# Side-chain swaps in a minibinder against a TerB family protein

The target was a bacterial TerB family tellurite resistance protein.

Target sequence: MKTGIANKKIEKIIALVEKEGVLAESLVQELTELRELALKEEDPLLAKVTRLSFEYLTENEAYDVQALWEEDEEGGEFPLEIDDKENLLNLLNLMLKSDHKINREEIKDYRTALKEELY

Starting binder sequence: QITEDDLVELPTFEQVEQLLETMSPQALRRVAARKLGRPAVYRVHRYQREIRKAGGDPAALAALRRKFAAR

All structures and binding effects described here were computed, and none was measured.

## The binder's periphery and helix 3 face

The first mutant, Glu9Gly + Ala63Arg, changed a loop residue and a helix 4 residue of the binder, neither in steady contact with the target. With these swaps in place, the binder was predicted to roughly match the starting design, which remained the template. The new residues made no lasting contact either, probably explaining why the added positive charge mattered little.

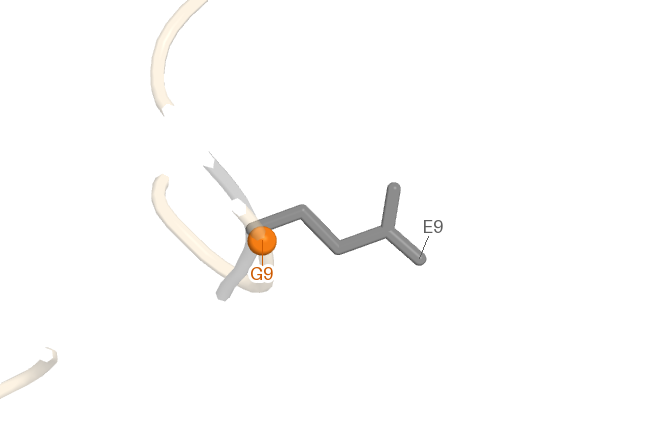
Glu9Gly, with the old side chain gray and the new residue orange; target residues, blue in other close-ups, are too distant to be drawn. The close-ups each come from a single predicted structure, whose polar contacts are dashed; the text goes by what most predictions agree on, which may be fewer bonds.

Val41Lys replaced a helix 3 valine that rested against target Trp69. The target was predicted to be engaged far worse than by the template, and no reliable bound arrangement emerged. A long, charged lysine probably could not settle where a compact hydrophobic group had met the indole ring.

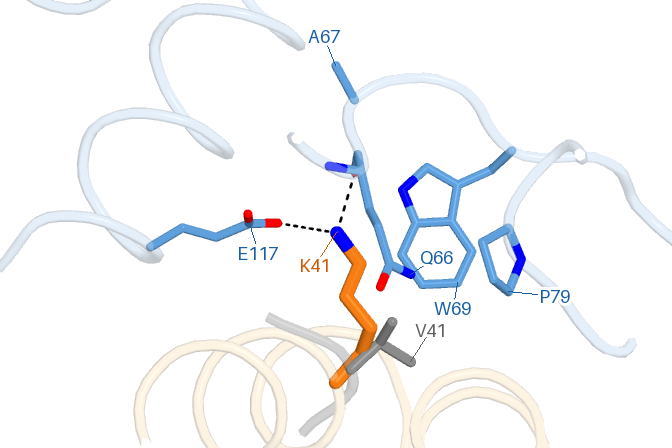
Val41Lys beside target Gln66, Trp69 and Pro79.

Arg46Tyr altered a helix 3 residue lying against target Glu117 and Tyr119. Placed in the template, it shifted modelled binding unfavorably. The tyrosine kept both neighbors, and binder Arg49 gained contact with target Tyr56, so lost packing did not explain the result. Positive charge may be useful beside this acidic stretch.

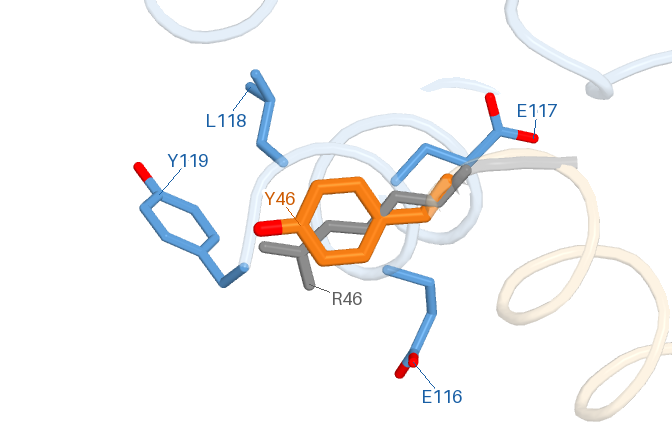
Arg46Tyr with target Glu116, Glu117 and Tyr119.

Tyr42Phe + Lys53Arg made two conservative changes in helix 3. Binder Tyr42 had nestled among target Trp69, Thr112, Ala113 and Glu116, while Lys53 hydrogen-bonded to the backbone of target Glu59. Predicted binding went down. Phe42, lacking the hydroxyl, no longer reached Thr112, and Arg53 traded the backbone bond for a salt bridge to Glu59. Either change could have been responsible.

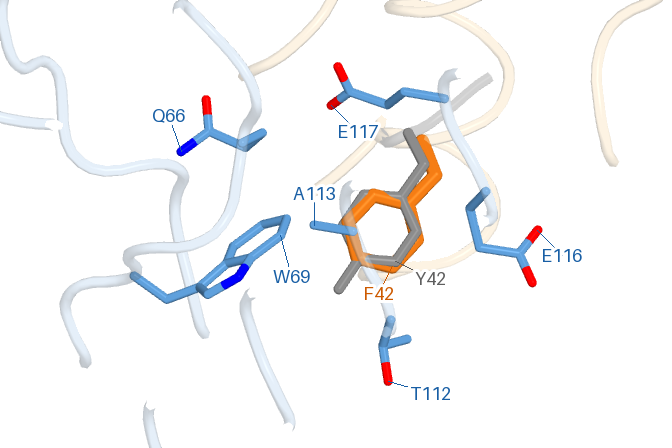
Tyr42Phe among target Trp69, Thr112, Ala113 and Glu116.

His45Tyr + Arg52Lys changed two helix 3 partners of target Asp64. The histidine had touched target Val65 and hydrogen-bonded to both the Asp64 backbone and target Glu117, while the arginine formed a salt bridge with Asp64. This mutant appeared in the model to underperform the template by a wide margin, and it could not be placed with confidence. Tyrosine may be too large to bridge histidine's partners, and lysine lacks arginine's forked hydrogen-bonding group, but the effects were not separated.

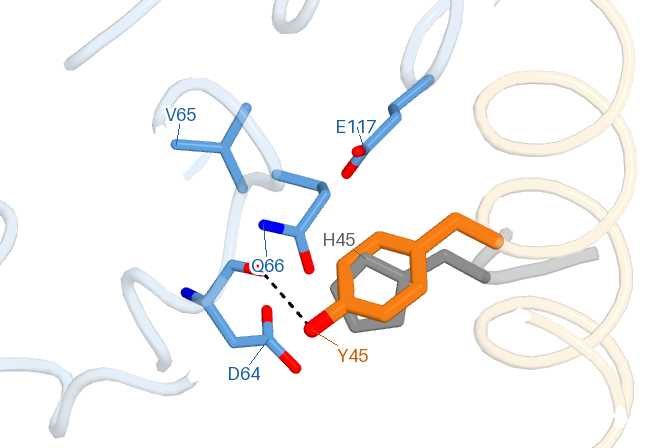
His45Tyr near target Asp64, Val65 and Glu117.

## The interface rim and the binder's termini

Gln26Met changed a helix 2 residue that only grazed target Glu81. The target was predicted to be engaged about as well as by the template, which was retained. Methionine lay against target Pro79 and Glu81, but extra packing at this edge apparently offered little.

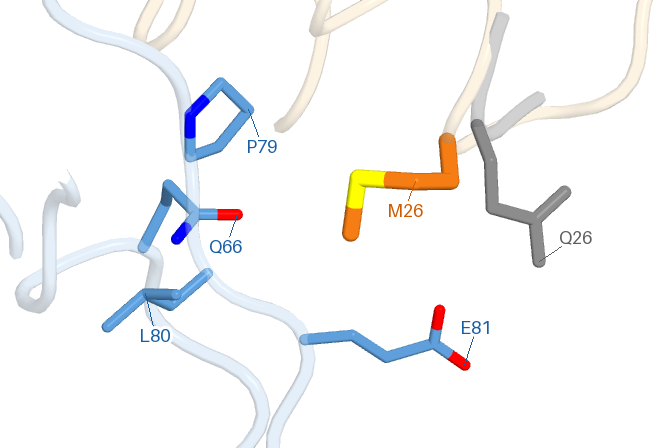
Gln26Met beside target Pro79, Leu80 and Glu81.

Ile2Leu + Arg49Leu paired a loop position lacking steady target contact with a helix 3 arginine that touched and hydrogen-bonded to target Asn60. The swaps shifted predicted binding favorably, and this mutant became the template. Leu2 remained unengaged, whereas Leu49 sat against target Tyr56 and Asn60. Binder Lys53 lost its bond to the target Glu59 backbone. Hydrophobic packing on the tyrosine ring plausibly outweighed the lost hydrogen bonds, although Leu2 may have contributed.

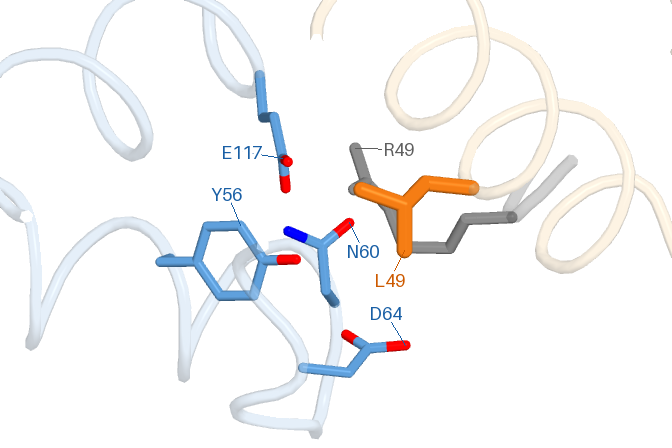
Arg49Leu with target Tyr56, Asn60 and Asp64.

Arg71Gln changed the binder's C-terminal residue, which had originally hydrogen-bonded to the backbone of target Tyr119 but had no steady partner in the current template. Computed binding went up, and the swap was carried forward. Gln71 also lacked a partner. Elsewhere, binder Arg29 and His45 gained contact with target Gln66, Arg29 formed a salt bridge with target Glu81, and binder Arg30 left target Pro79. The benefit was presumably indirect.

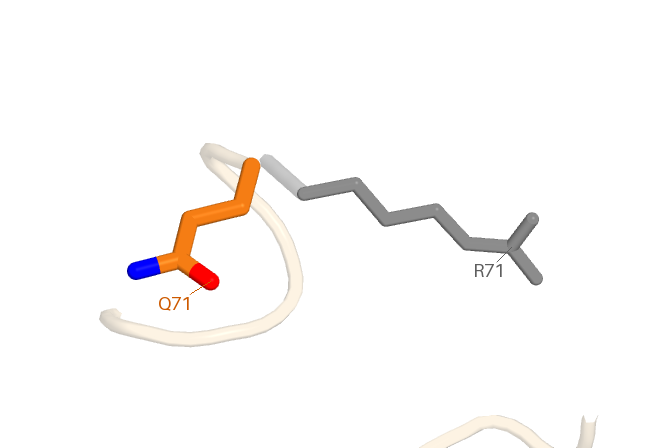
Arg71Gln, with no target residue near enough to be drawn.

## Around target Asp64, Trp69 and Glu117

Gln26Lys + Arg52Asn replaced the glutamine that brushed target Glu81 and the arginine paired with target Asp64. With both in place, the binder was predicted to fall far short of the template, and no dependable complex was obtained. A short, neutral asparagine cannot preserve the salt bridge, which is a plausible cause, though the lysine was not tested alone.

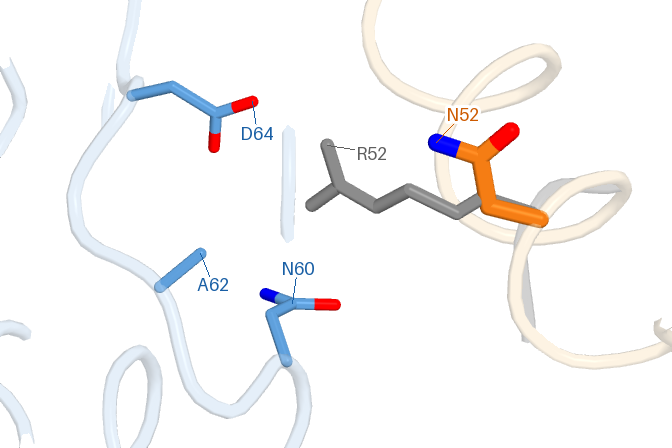
Arg52Asn overlaid on the earlier design's pose, with target Asn60, Ala62 and Asp64.

Val41Trp + Lys53Tyr introduced two aromatic residues into helix 3. In this template, Val41 touched target Gln66, Trp69 and Pro79, and Lys53 lay against target Glu59 in a salt bridge. Modelled engagement of the target was far worse than with the template, and the binder's placement was uncertain. Tryptophan may have overfilled the valine's site, while tyrosine would have given up a charge pair.

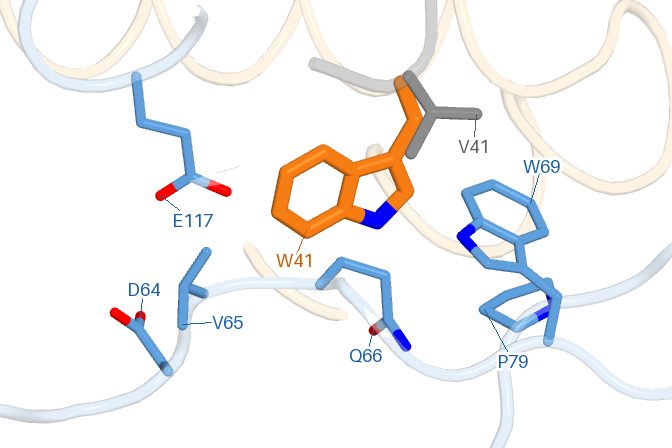
Val41Trp among target Gln66, Trp69 and Pro79.

His45Arg + Lys53Tyr combined the same replacement of target Glu59's partner with a change to the histidine, which now touched target Gln66 and hydrogen-bonded to target Asp64 and Glu117. In the template, the pair shifted predicted binding sharply for the worse, leaving no trustworthy pose. Arginine's charge might seem suited to two acidic neighbors, but both mutants at position 45 were consistent with a need for histidine's compact geometry. Each carried another swap, so this remained an inference.

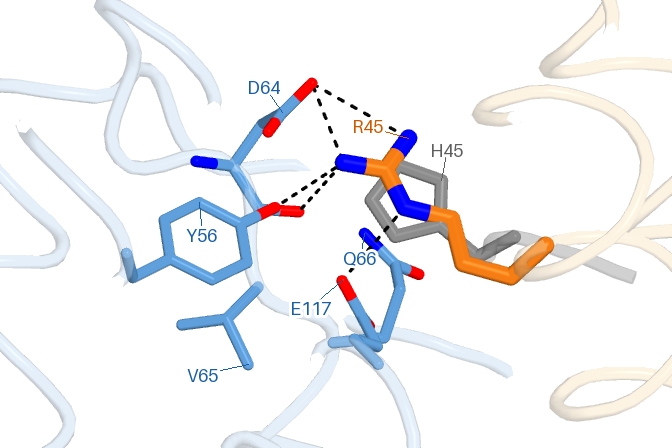
His45Arg near target Asp64, Gln66 and Glu117.

Gln26Arg + Arg46Gln added a positive charge to helix 2 and removed one from helix 3. Gln26 had skimmed target Glu81, while Arg46 lay along target Glu117 and Tyr119 and hydrogen-bonded to the latter's backbone. Predicted binding went down steeply, and the new contacts could not be established. As with Arg46Tyr, losing a long cationic side chain beside the target's acidic end may have hurt, although Arg26 could have shared the blame.

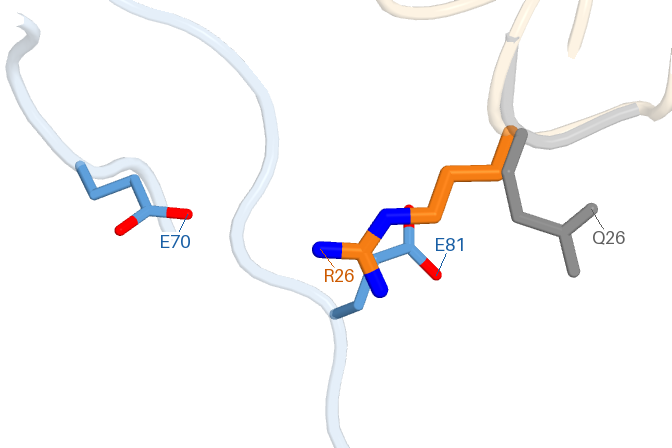
Gln26Arg overlaid on the earlier design's pose, with target Glu70 and Glu81.

## The contact helices and their supporting positions

Ala27Asp + Val31Ala changed two helix 2 residues with no persistent target contact. The mutant appeared in the model to outbind the template and took its place. Neither new residue engaged the target, and binder Arg29 lost its salt bridge with target Glu81, so the contacts did not explain the gain. The pair may have adjusted how helix 2 sat within the binder.

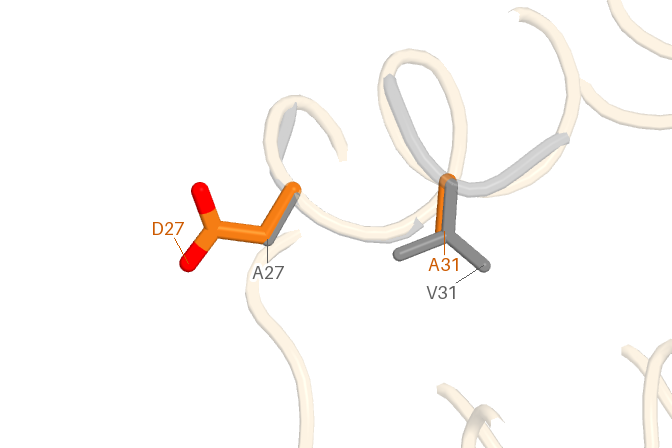
Ala27Asp + Val31Ala, with no target residue close enough to be shown.

Gln48Met + Leu49Arg changed an unengaged helix 3 residue and its neighbor, which rested on target Tyr56 and Asn60. The target was predicted to be engaged far worse than by the template. Met48 made no steady contact. Arg49 hydrogen-bonded to Asn60 and paired with target Asp64, but lost Tyr56. Binder Arg29 and Val41 also lost target Gln66, and binder Ala33 lost target Phe78, while contacts from binder Arg29 to target Glu81 and binder Arg30 to target Pro79 returned. Together with the earlier opposite swap, this suggested that position 49 favors hydrophobic packing over extra polar bonds, though neither mutant isolated it.

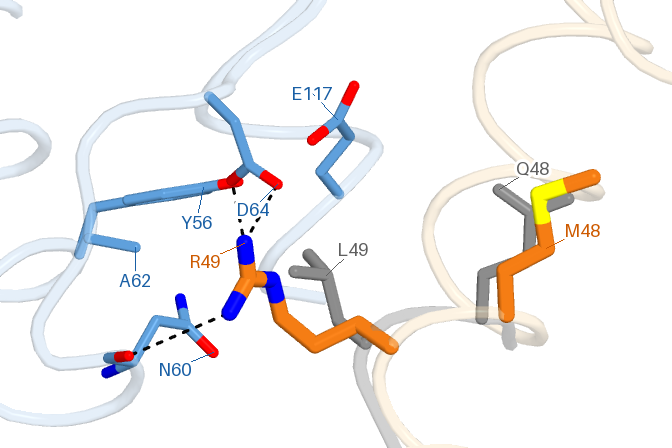
Gln48Met + Leu49Arg with target Tyr56, Asn60 and Asp64.

Leu10Pro altered a binder loop residue that had no stable contact with the target. Placed in the template, it shifted computed binding unfavorably. Pro10 made no contact either, yet binder Arg29 and Val41 lost target Gln66, and binder Ala33 lost target Phe78, as binder Arg30 gained target Pro79. Proline's rigid backbone may have disturbed the fold supporting the contact helices.

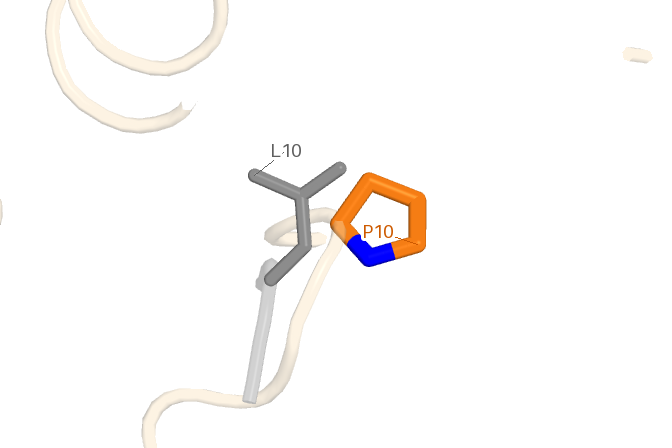
Leu10Pro, with no target residue within drawing range.

Gln26Asn + Tyr42Met shortened the residue at the fringe of target Glu81 and replaced the ring seated among target Trp69, Thr112, Ala113 and Glu116. Expected binding dropped greatly, and no convincing bound structure emerged. A flexible methionine probably could not reproduce the broad contact of tyrosine's ring and hydroxyl. This agreed with the Phe42 mutant, although both included a second swap.

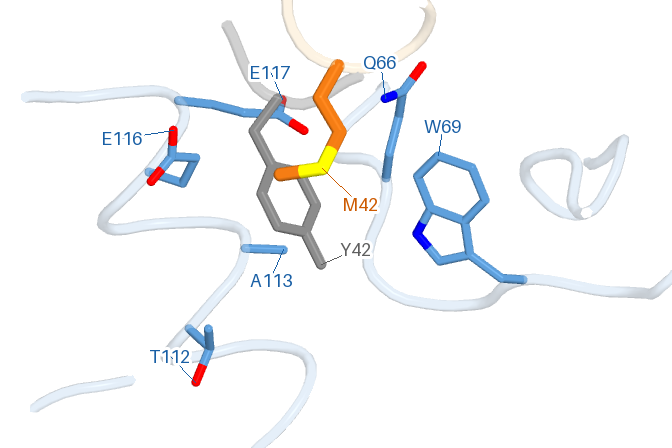
Tyr42Met among target Trp69, Thr112, Ala113 and Glu116.

Leu36Phe enlarged a helix 2 residue without a steady target partner. With it in place, the binder was predicted to underperform the template. Phe36 found no partner either. Binder Arg29, Ala33 and Val41 lost their respective contacts with target Gln66, Phe78 and Pro79, while binder Arg30 picked up Pro79. The bulkier ring may have altered the packing between the binder's helices.

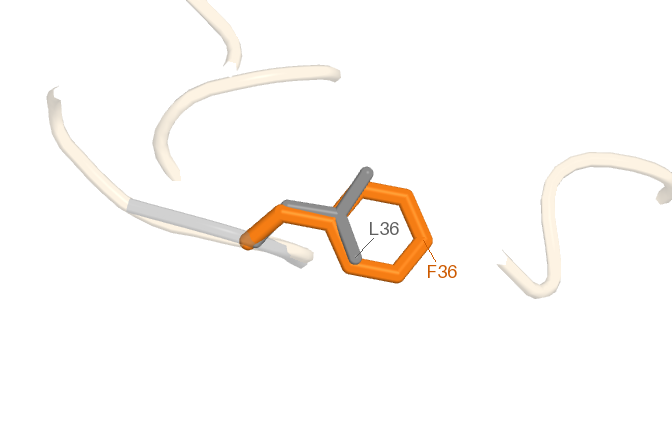
Leu36Phe, with no target residue near enough to appear.

## The interface as a whole

The best design carried Ile2Leu + Ala27Asp + Val31Ala + Arg49Leu + Arg71Gln. It was predicted to bind far better than the starting design, and its interface was modelled with confidence.

Final binder sequence: QLTEDDLVELPTFEQVEQLLETMSPQDLRRAAARKLGRPAVYRVHRYQLEIRKAGGDPAALAALRRKFAAQ

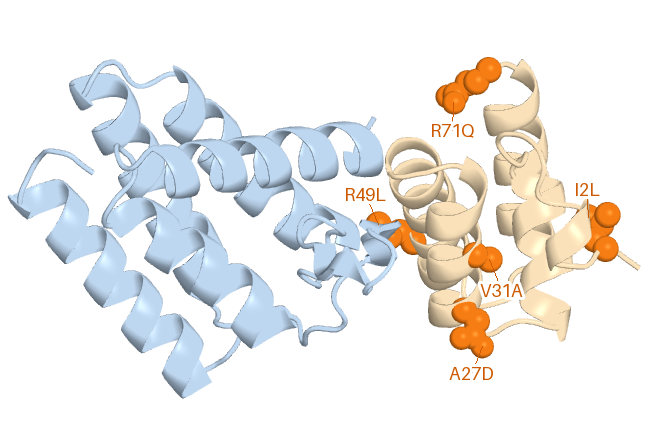
The final complex, with the target pale blue, the binder pale orange and side chains that differ from the start as orange spheres.

The predictions favor a binder whose helix 3 combines closely fitted side chains with surrounding positive charges. At its center, they prefer a small hydrophobic Val41 and an aromatic Tyr42 against target Trp69, with His45 bridging target Asp64 and Glu117. They also favor a nonpolar Leu49 against target Tyr56. Around these, binder Arg46 lies by target Glu117 and Tyr119, Arg52 pairs with target Asp64, and Lys53 pairs with target Glu59. Of these positions, only 41 and 46 were tested by single swaps, so the other preferences are less certain.

Further modelled contacts came from binder residues that were never varied. Arg38 formed salt bridges with target Glu77 and Asp109, Arg29 hydrogen-bonded to target Gln66, and Arg30, Ala33 and Arg34 covered target Phe78.

The predictions argue against charge or bulk at binder position 41, replacing Tyr42 or His45, and removing the positive charges at 46, 52 and 53. Position 26 offered no gain in any mutant. Positions without target contact also need care: proline at 10 and phenylalanine at 36 lowered predicted binding, whereas Arg71Gln and the Ala27Asp + Val31Ala pair raised it.